The target was an HD domain-containing protein from Eucarida, possibly a single domain of a larger protein. The binder, a nanobody (VHH), was modelled against a site formed by helices and adjoining loops.

Target sequence: MQTPQSRYLNKSAGTTTMTEATRETSLGTDEVDAAVSQVFGLYEDFGEADYLGEAVTQVQHALQAAHLAEKEGFPVQVVLGALLHDVGHLAGQREGQQTPRMVTQGVTLGVAQHEVLGEEYLKDLGFPSDVTHFVRSHVEAKRFLVASDSNYYQGLSDASKKTLEHQGGPMTQAEMESFKTHPQFKSSLRMREWDDKAKNPTAVTPTLDYYRQMCYDYLLQRNR

Starting nanobody: QVQLVESGGGVVQPGRSLRLSCAASGFTYLSPLMGWYRQAPGKQRELVASINLYGTLTNYADSVKGRFTISRDNSKNTMYLQMNSLKPEDTAVYYCAKPRPSETGGAEDYWGQGTQVTVSS

Folding the sequences together gives this model.
């Protein structure tokens, strides 16, 4: 186990190199430490809440999605995308009552537009689009699958069916054609399948700290 | 391209040990999951052991539990299989492998060429 001190290693050559127009700037060691601490702090502070009408906590859901991606051999950026895809729910909980919620028949189903909030949250911390794309697209992927696979809707949990209505329903044909053009289209669909499966209250996964190290190593390596 | 190269096989007597190595290259980032498989004459290829990125989860075939140990050294991008108390039934070609994500169009898992292990008196 690494100590918090050893993770900060004093080799901060933190050189920022670009304007912020794309939000894909490189991060120094101290900035990576800060970003990882903020993101994983959300899971520590808010992640034990029940996940949105499902039988798992928010942290359990995140860990299971990441573990599924990892077992299938996907690259680290996809594993991290799976881990963090719902981070917008936690960021919205930190902001309190002012952040709109999805509510059906008195039951809160999470933060409205959490995929947008989560994408922007991570981009503001310096996460690359290689990760944040999956955060944004996991709702679009559900809408796509509902529109393109007549059996997919029937397999959704009740919570996922209810949130679909808040999220715009099935994709139109035009939306589907646009979504298919993205280079990560197939991975976004696979991501949604992990999201749908990550609801097992007894699943065994790596720890949050395991994925914290993966996130730190990924962001640090990318900056070299 | 992705390459997996096994080494460390050989001919040994029952009860002895061997250490297999798998050198991996052609990845931008370390592979999250890797495994050792083996194929004995006339049998199907079977999983022997697998390991995740930081070694916190490992799996072993029942026939090798307690005798074989999988490990990896991420600084060398190398996976190992320590095989102790070898038995004649461990005779096989041993392969290292990593899963290929289905998004790549249905290609097979990435495999090495294999290294022969023969346990005979």
């Amino acid at each position: 186990m690494q100590t918090p001190q050893s993770r900060y290693l004093n080799k901060s050559a933190g050189t920022t190199t670009m304007t912020e127009a794309t939000r894909e700037t490189s991060l120094g060691t101290d900035e990576v430490d800060a970003a990882v601490s903020q993101v994983f702090g959300l899971y520590e502070d808010f992640g034990e809440a029940d996940y949105l009408g499902e039988a798992v906590t928010q942290v359990q859901h995140a860990l299971q999605a990441a573990h599924l991606a990892e077992k299938e051999g996907f690259p680290v950026q996809v594993v991290l995308g799976a881990l963090l895809h719902d981070v917008g729910h936690l960021a919205g909980q930190r902001e309190g009552q002012q952040t709109p919620r999805m509510v059906t028949q008195g039951v809160t189903l999470g933060v409205a537009q959490h995929e947008v909030l989560g994408e922007e949250y991570l981009k503001d911390l310096g996460f690359p689009s290689d990760v944040t794309h999956f955060v944004r697209s996991h709702v679009e992927a559900k809408r796509f699958l509902v529109a393109s696979d007549s059996n997919y809707y029937q397999g959704l949990s009740d919570a996922s069916k209810k949130t679909l209505e808040h999220q715009g329903g099935p994709m139109t044909q035009a939306e589907m054609e646009s979504f298919k053009t993205h280079p990560q289209f197939k991975s976004s669909l696979r991501m949604r399948e992990w999201d749908d499966k990550a609801k097992n209250p007894t699943a065994v996964t790596p720890t949050l700290d395991y994925y914290r190290q993966m996130c730190y190593d990924y962001l640090l390596q990318r900056n070299r | 391209q992705v390459q997996l190269v096994e080494s460390g096989g050989g001919v040994v007597q029952p009860g002895r040990s061997l250490r297999l190595s798998c050198a991996a290259s052609g990845f931008t980032y370390l592979s999250p999951l890797m495994g050792w498989y083996r194929q004995a004459p006339g049998k199907q290829r079977e999983l022997v052991a697998s390991i995740n990125l930081y070694g916190t989860l490992t799996n072993y075939a029942d026939s090798v539990k307690g005798r074989f140990t999988i490990s990896r050294d991420n600084s060398k991008n190398t996976m190992y299989l320590q095989m102790n108390s070898l038995k004649p039934e461990d005779t096989a070609v041993y392969y290292c492998a990593k899963p290929r994500p289905s998004e790549t169009g249905g290609a097979e898992d990435y495999w090495g060429q294999g290294t022969q292990v023969t346990v005979s008196s």

Residues are numbered sequentially along each chain, not by an antibody scheme. All structures were predicted, and every outcome was computed from them rather than measured.

In the starting model, the nanobody's CDR2 residues Asn52, Leu53, Tyr54 and Thr56 gathered around target Tyr210, while Leu57 lay against target Pro206. In CDR1, Tyr29, Pro32 and Leu33 met target Tyr218, Glu70 and Lys71, respectively. CDR3 rested Pro99 and Pro101 on the target loop carrying Gly73 and Phe74.

## T28Y and L53I

The first mutant combined T28Y in CDR1 with L53I in CDR2, and the modelled interface deteriorated sharply. Thr28 had only grazed target Gln221, whereas Leu53 had lain against target Met214 and hydrogen-bonded through its backbone to Tyr210. The mutant could not be placed reliably on the target. Isoleucine's branch near the backbone may have disturbed CDR2, but the bulky new tyrosine could also have been responsible.

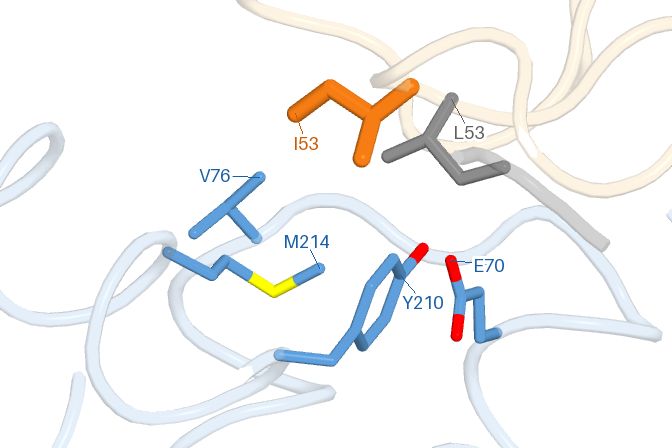
L53I near target Glu70, Val76, Tyr210 and Met214, with the old side chain in gray, the new one in orange and target residues in blue. Dashes in these pictures mark polar contacts in a single prediction; only those that persist from model to model count as bonds in the text.

## Y29F and D109F

With Y29F in CDR1 and D109F in CDR3, the modelled interface improved. Position 29 gave up its packing against target Tyr218 for a light touch on Gln221, and position 109 had no consistent contact before or after. Elsewhere, nanobody Glu103 gained a salt bridge to target Lys186. The benefit may have been indirect, and neither mutation could be credited alone. Both were carried forward.

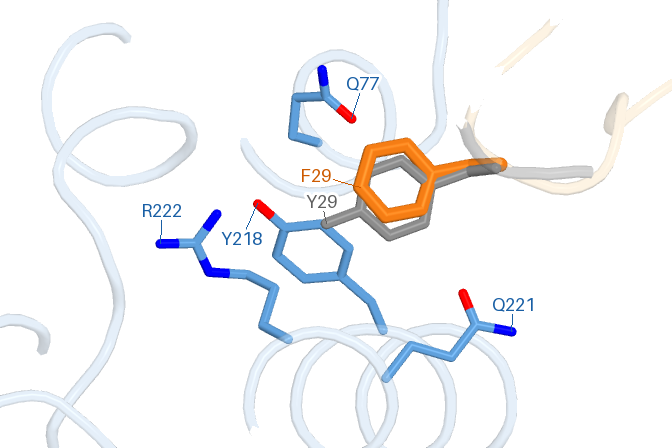
Y29F beside target Gln77, Tyr218, Gln221 and Arg222.

## L30D

L30D in CDR1 made the modelled interface deteriorate greatly relative to the best design so far. Leu30 had brushed target Val76, and the mutant had no dependable docking position. A charged carboxylate was probably costly beside this nonpolar patch, even though the original contact was light.

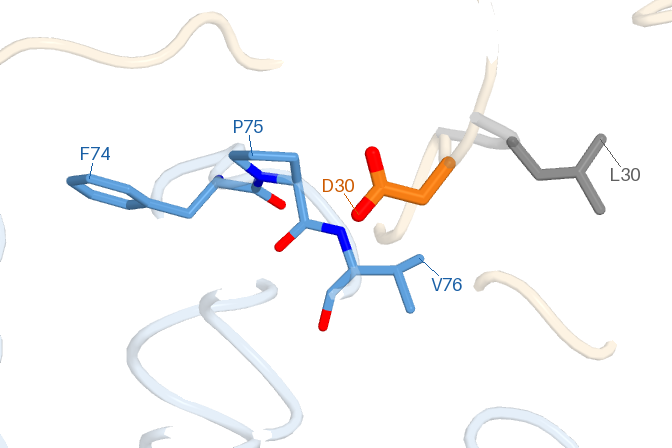
The L30D mutant laid onto the earlier design's pose, with target Phe74, Pro75 and Val76.

## N52Q

The modelled interface deteriorated markedly with N52Q in CDR2. Asn52 had sat against target Tyr210, but no convincing complex emerged with glutamine. Since the amide was retained and only a methylene added, side-chain length seemed to matter here.

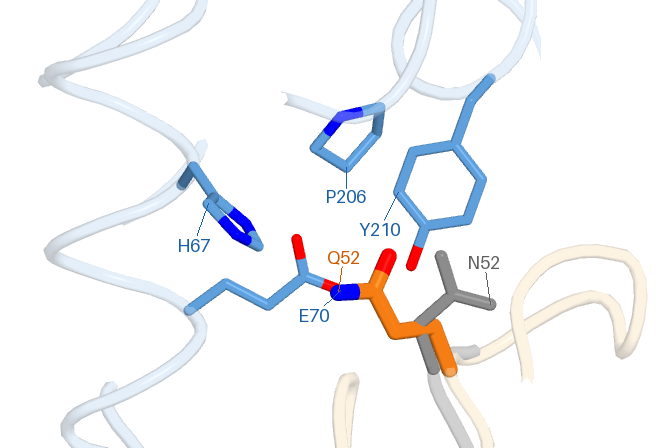
N52Q among target His67, Glu70, Pro206 and Tyr210.

## A107P and F109Y

Pairing A107P with F109Y in CDR3 left the modelled interface essentially unchanged. Neither position engaged the target consistently before or after mutation, in keeping with the neutral result. The pair was not retained.

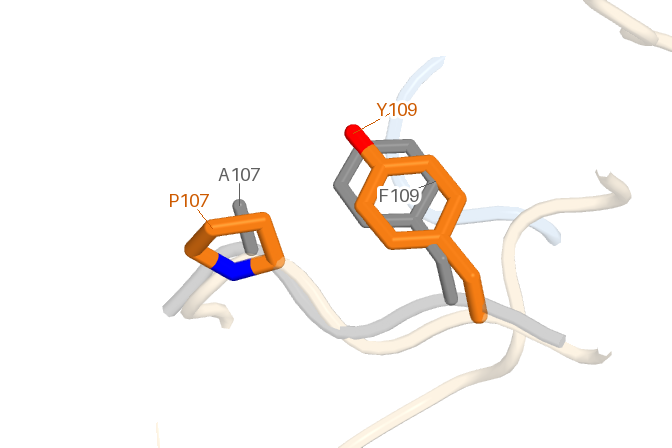
A107P and F109Y, with no target residue close enough to be drawn.

## L53Y

When CDR2 received L53Y, the modelled interface deteriorated severely. Leu53 had nestled against target Tyr210 and Met214, with its backbone hydrogen-bonded to Tyr210. The mutant's placement was uncertain, suggesting that a large aromatic ring could not fit while preserving that arrangement.

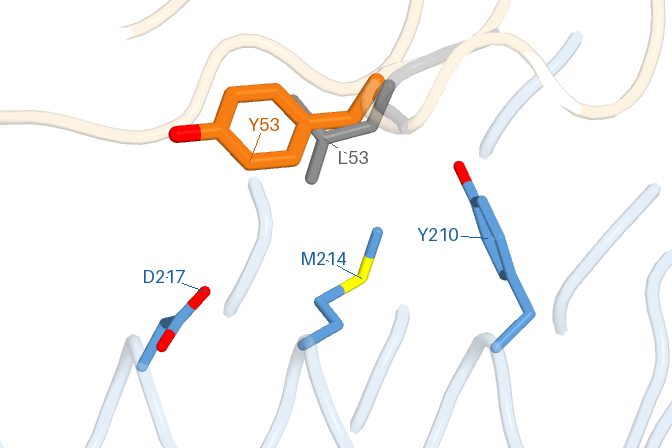
L53Y next to target Tyr210, Met214 and Asp217.

## P101Y

P101Y in CDR3 brought a large deterioration of the modelled interface. Pro101 had rested on target Gly73 and Phe74, and the tyrosine mutant found no reliable binding position. Either the added bulk or the loss of proline's backbone constraint may have upset the loop.

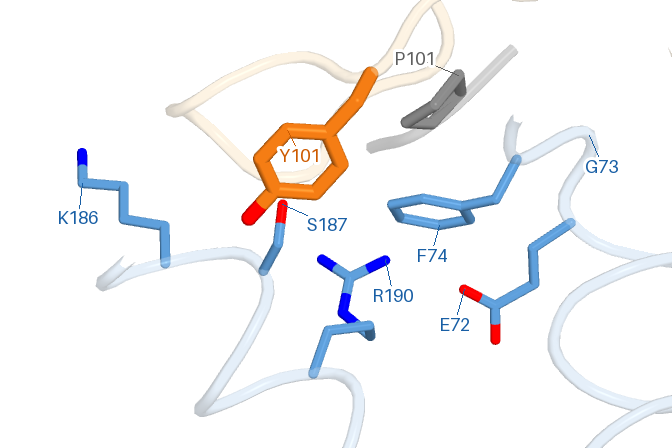
P101Y with target Glu72, Gly73, Phe74, Lys186, Ser187 and Arg190.

## Y54F

Y54F removed a hydroxyl from CDR2, and the modelled interface deteriorated steeply. Tyr54 had packed against target Tyr210, Gln213 and Met214, and hydrogen-bonded to Asp217 and the backbone of Gln213 and Met214. Phenylalanine kept the ring but yielded no trustworthy complex, implying that the hydroxyl's hydrogen bonding helped anchor the nanobody.

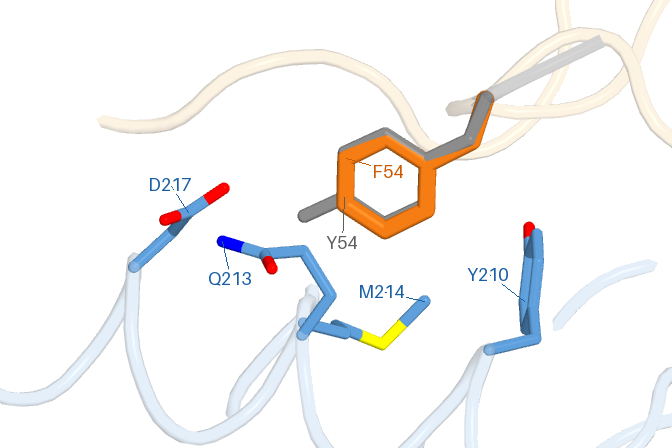
Y54F against target Tyr210, Gln213, Met214 and Asp217.

## N52M and L53V

In the CDR2 double mutant N52M and L53V, the modelled interface deteriorated substantially. Both original residues had contacted target Tyr210, with Leu53 also reaching Met214, and the mutant could not be docked with confidence. A longer side chain at 52 or a shorter, beta-branched one at 53 might have spoiled the fit, but their effects were not separated.

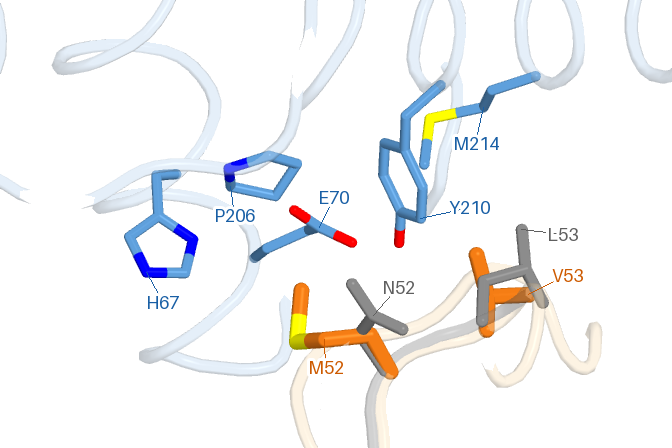
The N52M and L53V mutant laid onto the earlier design's pose, with target His67, Glu70, Pro206, Tyr210 and Met214.

## K98H

K98H in CDR3 improved the modelled interface. Lys98 had hydrogen-bonded to the backbone of target Gly73, whereas His98 made no lasting contact, and the nanobody shifted. Its Pro32 gained packing against target Pro75 and Val79, and its Leu33 against Gly73. Meanwhile, nanobody Pro101 left target Gly73 and Phe74, and the salt bridge from Glu103 to target Lys186 disappeared. The new CDR1 packing apparently outweighed these losses, and this mutant became the best design so far.

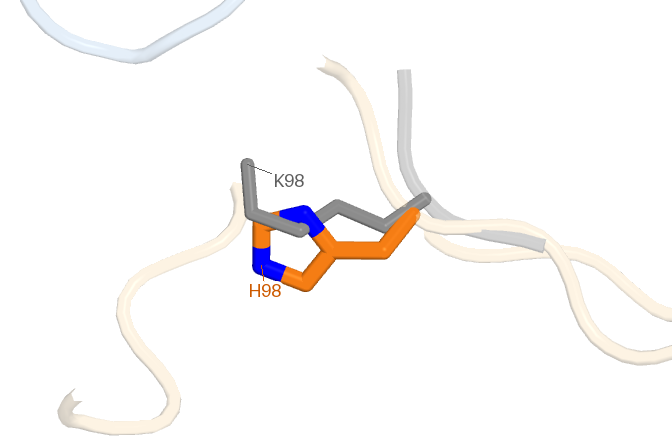
K98H with the old binder laid onto the new pose and no target residue near enough to be drawn.

## G105W

After G105W in CDR3, the modelled interface deteriorated strongly. Gly105 had skimmed target Phe74, Lys186, Ser187 and Arg190, while tryptophan packed against Leu189, Arg190 and Glu193. Nanobody Phe29 also gained contact with target Tyr218 and Gln221. However, nanobody Leu30 lost its packing with target Asp217 and Tyr218, as did Pro99 with target Phe74. Accommodating the large ring seemed to cost more than its new contacts returned.

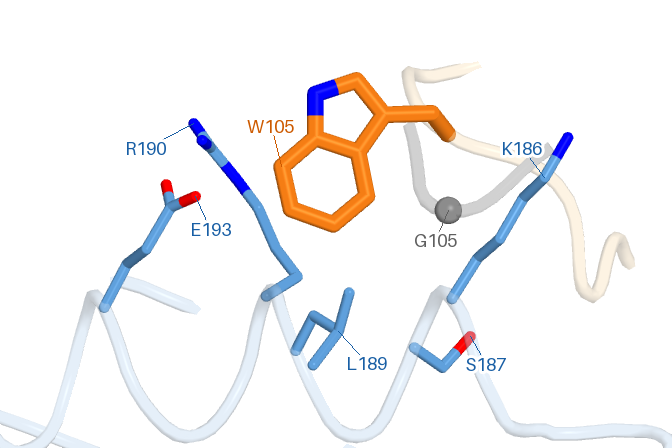
G105W beside target Lys186, Ser187, Leu189, Arg190 and Glu193.

## L33T and G105Q

Together, L33T in CDR1 and G105Q in CDR3 caused the modelled interface to deteriorate considerably. Leu33 had lain on target Gly73, but Thr33 only grazed Glu70 and Lys71, and Gln105 had no regular partner. The nanobody shifted, bringing Phe29 against target Gln221 while its Leu30, Pro32 and Pro99 lost packing with target Asp217, Val79 and Phe74, respectively. The similar losses with G105W hinted that position 105 favored glycine, although L33T may have contributed.

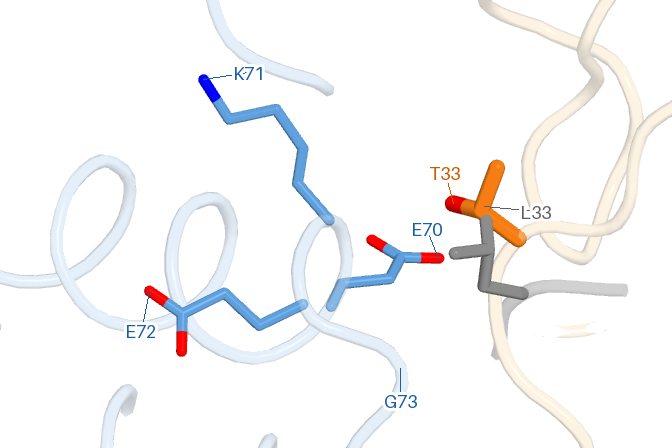
L33T near target Glu70, Lys71, Glu72 and Gly73.

## Y54P

With Y54P in CDR2, the modelled interface deteriorated drastically. No credible complex was predicted. Proline could reproduce neither tyrosine's aromatic packing along the target helix nor its hydrogen bond to Asp217, and it may also have distorted the CDR2 backbone.

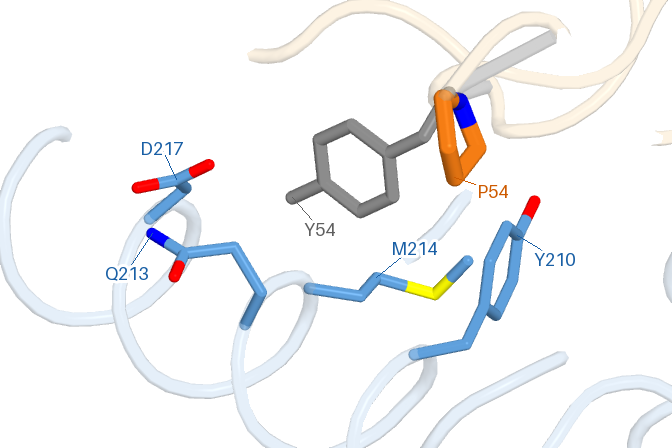
The Y54P mutant laid onto the earlier design's pose, with target Tyr210, Gln213, Met214 and Asp217.

## A107P

A107P was introduced alone in CDR3, and the modelled interface improved. Ala107 had lightly touched target Glu72, Gly73 and Phe74, whereas Pro107 settled against Phe74. Proline rings pack well on aromatic faces, and this one may also have steadied the loop. Its earlier neutral result had come alongside F109Y and before K98H shifted the nanobody, so either difference could explain the contrast. The mutation was kept.

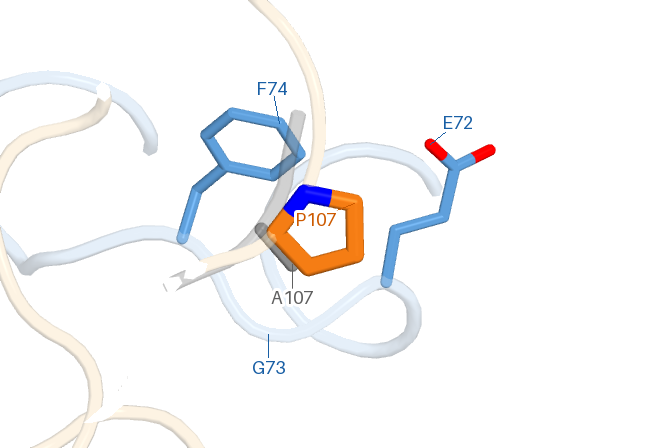
A107P with target Glu72, Gly73 and Phe74.

## The resulting design

The best design overall carried Y29F, K98H, A107P and D109F. Its modelled interface was greatly improved over the start and was predicted with confidence.

Final nanobody: QVQLVESGGGVVQPGRSLRLSCAASGFTFLSPLMGWYRQAPGKQRELVASINLYGTLTNYADSVKGRFTISRDNSKNTMYLQMNSLKPEDTAVYYCAHPRPSETGGPEFYWGQGTQVTVSS

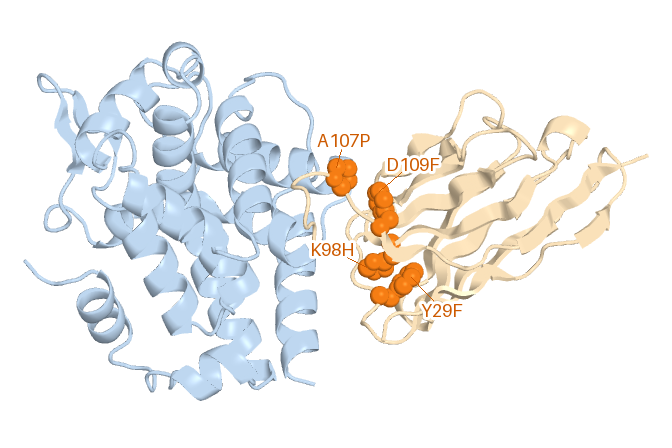
The whole final complex, with the target in pale blue, the binder in pale orange and side chains that differ from the start as orange spheres.

## What the predictions favored

The predictions favored an intact CDR2 against the target helix bearing Tyr210, Met214 and Asp217. That meant a short amide at nanobody position 52, leucine at 53 and tyrosine, with its hydroxyl, at 54. Thr56 and Leu57 added packing but were never varied.

Elsewhere, the models mostly preferred nonpolar side chains. Nanobody Leu30 lay against target Asp217, Tyr218 and Gln221, while nanobody Pro32, Leu33, Pro99, Pro107 and Phe109 covered the target loop from Gly73 to Pro75. Histidine was preferred to lysine at 98, seemingly through its effect on the nanobody's placement.

The mutations to avoid were aspartate at 30, longer side chains at 52, tyrosine at 53 or 101, loss of the hydroxyl at 54, and tryptophan at 105. Beta-branched residues at 33 or 53 and glutamine at 105 were also suspect, though tested only in double mutants.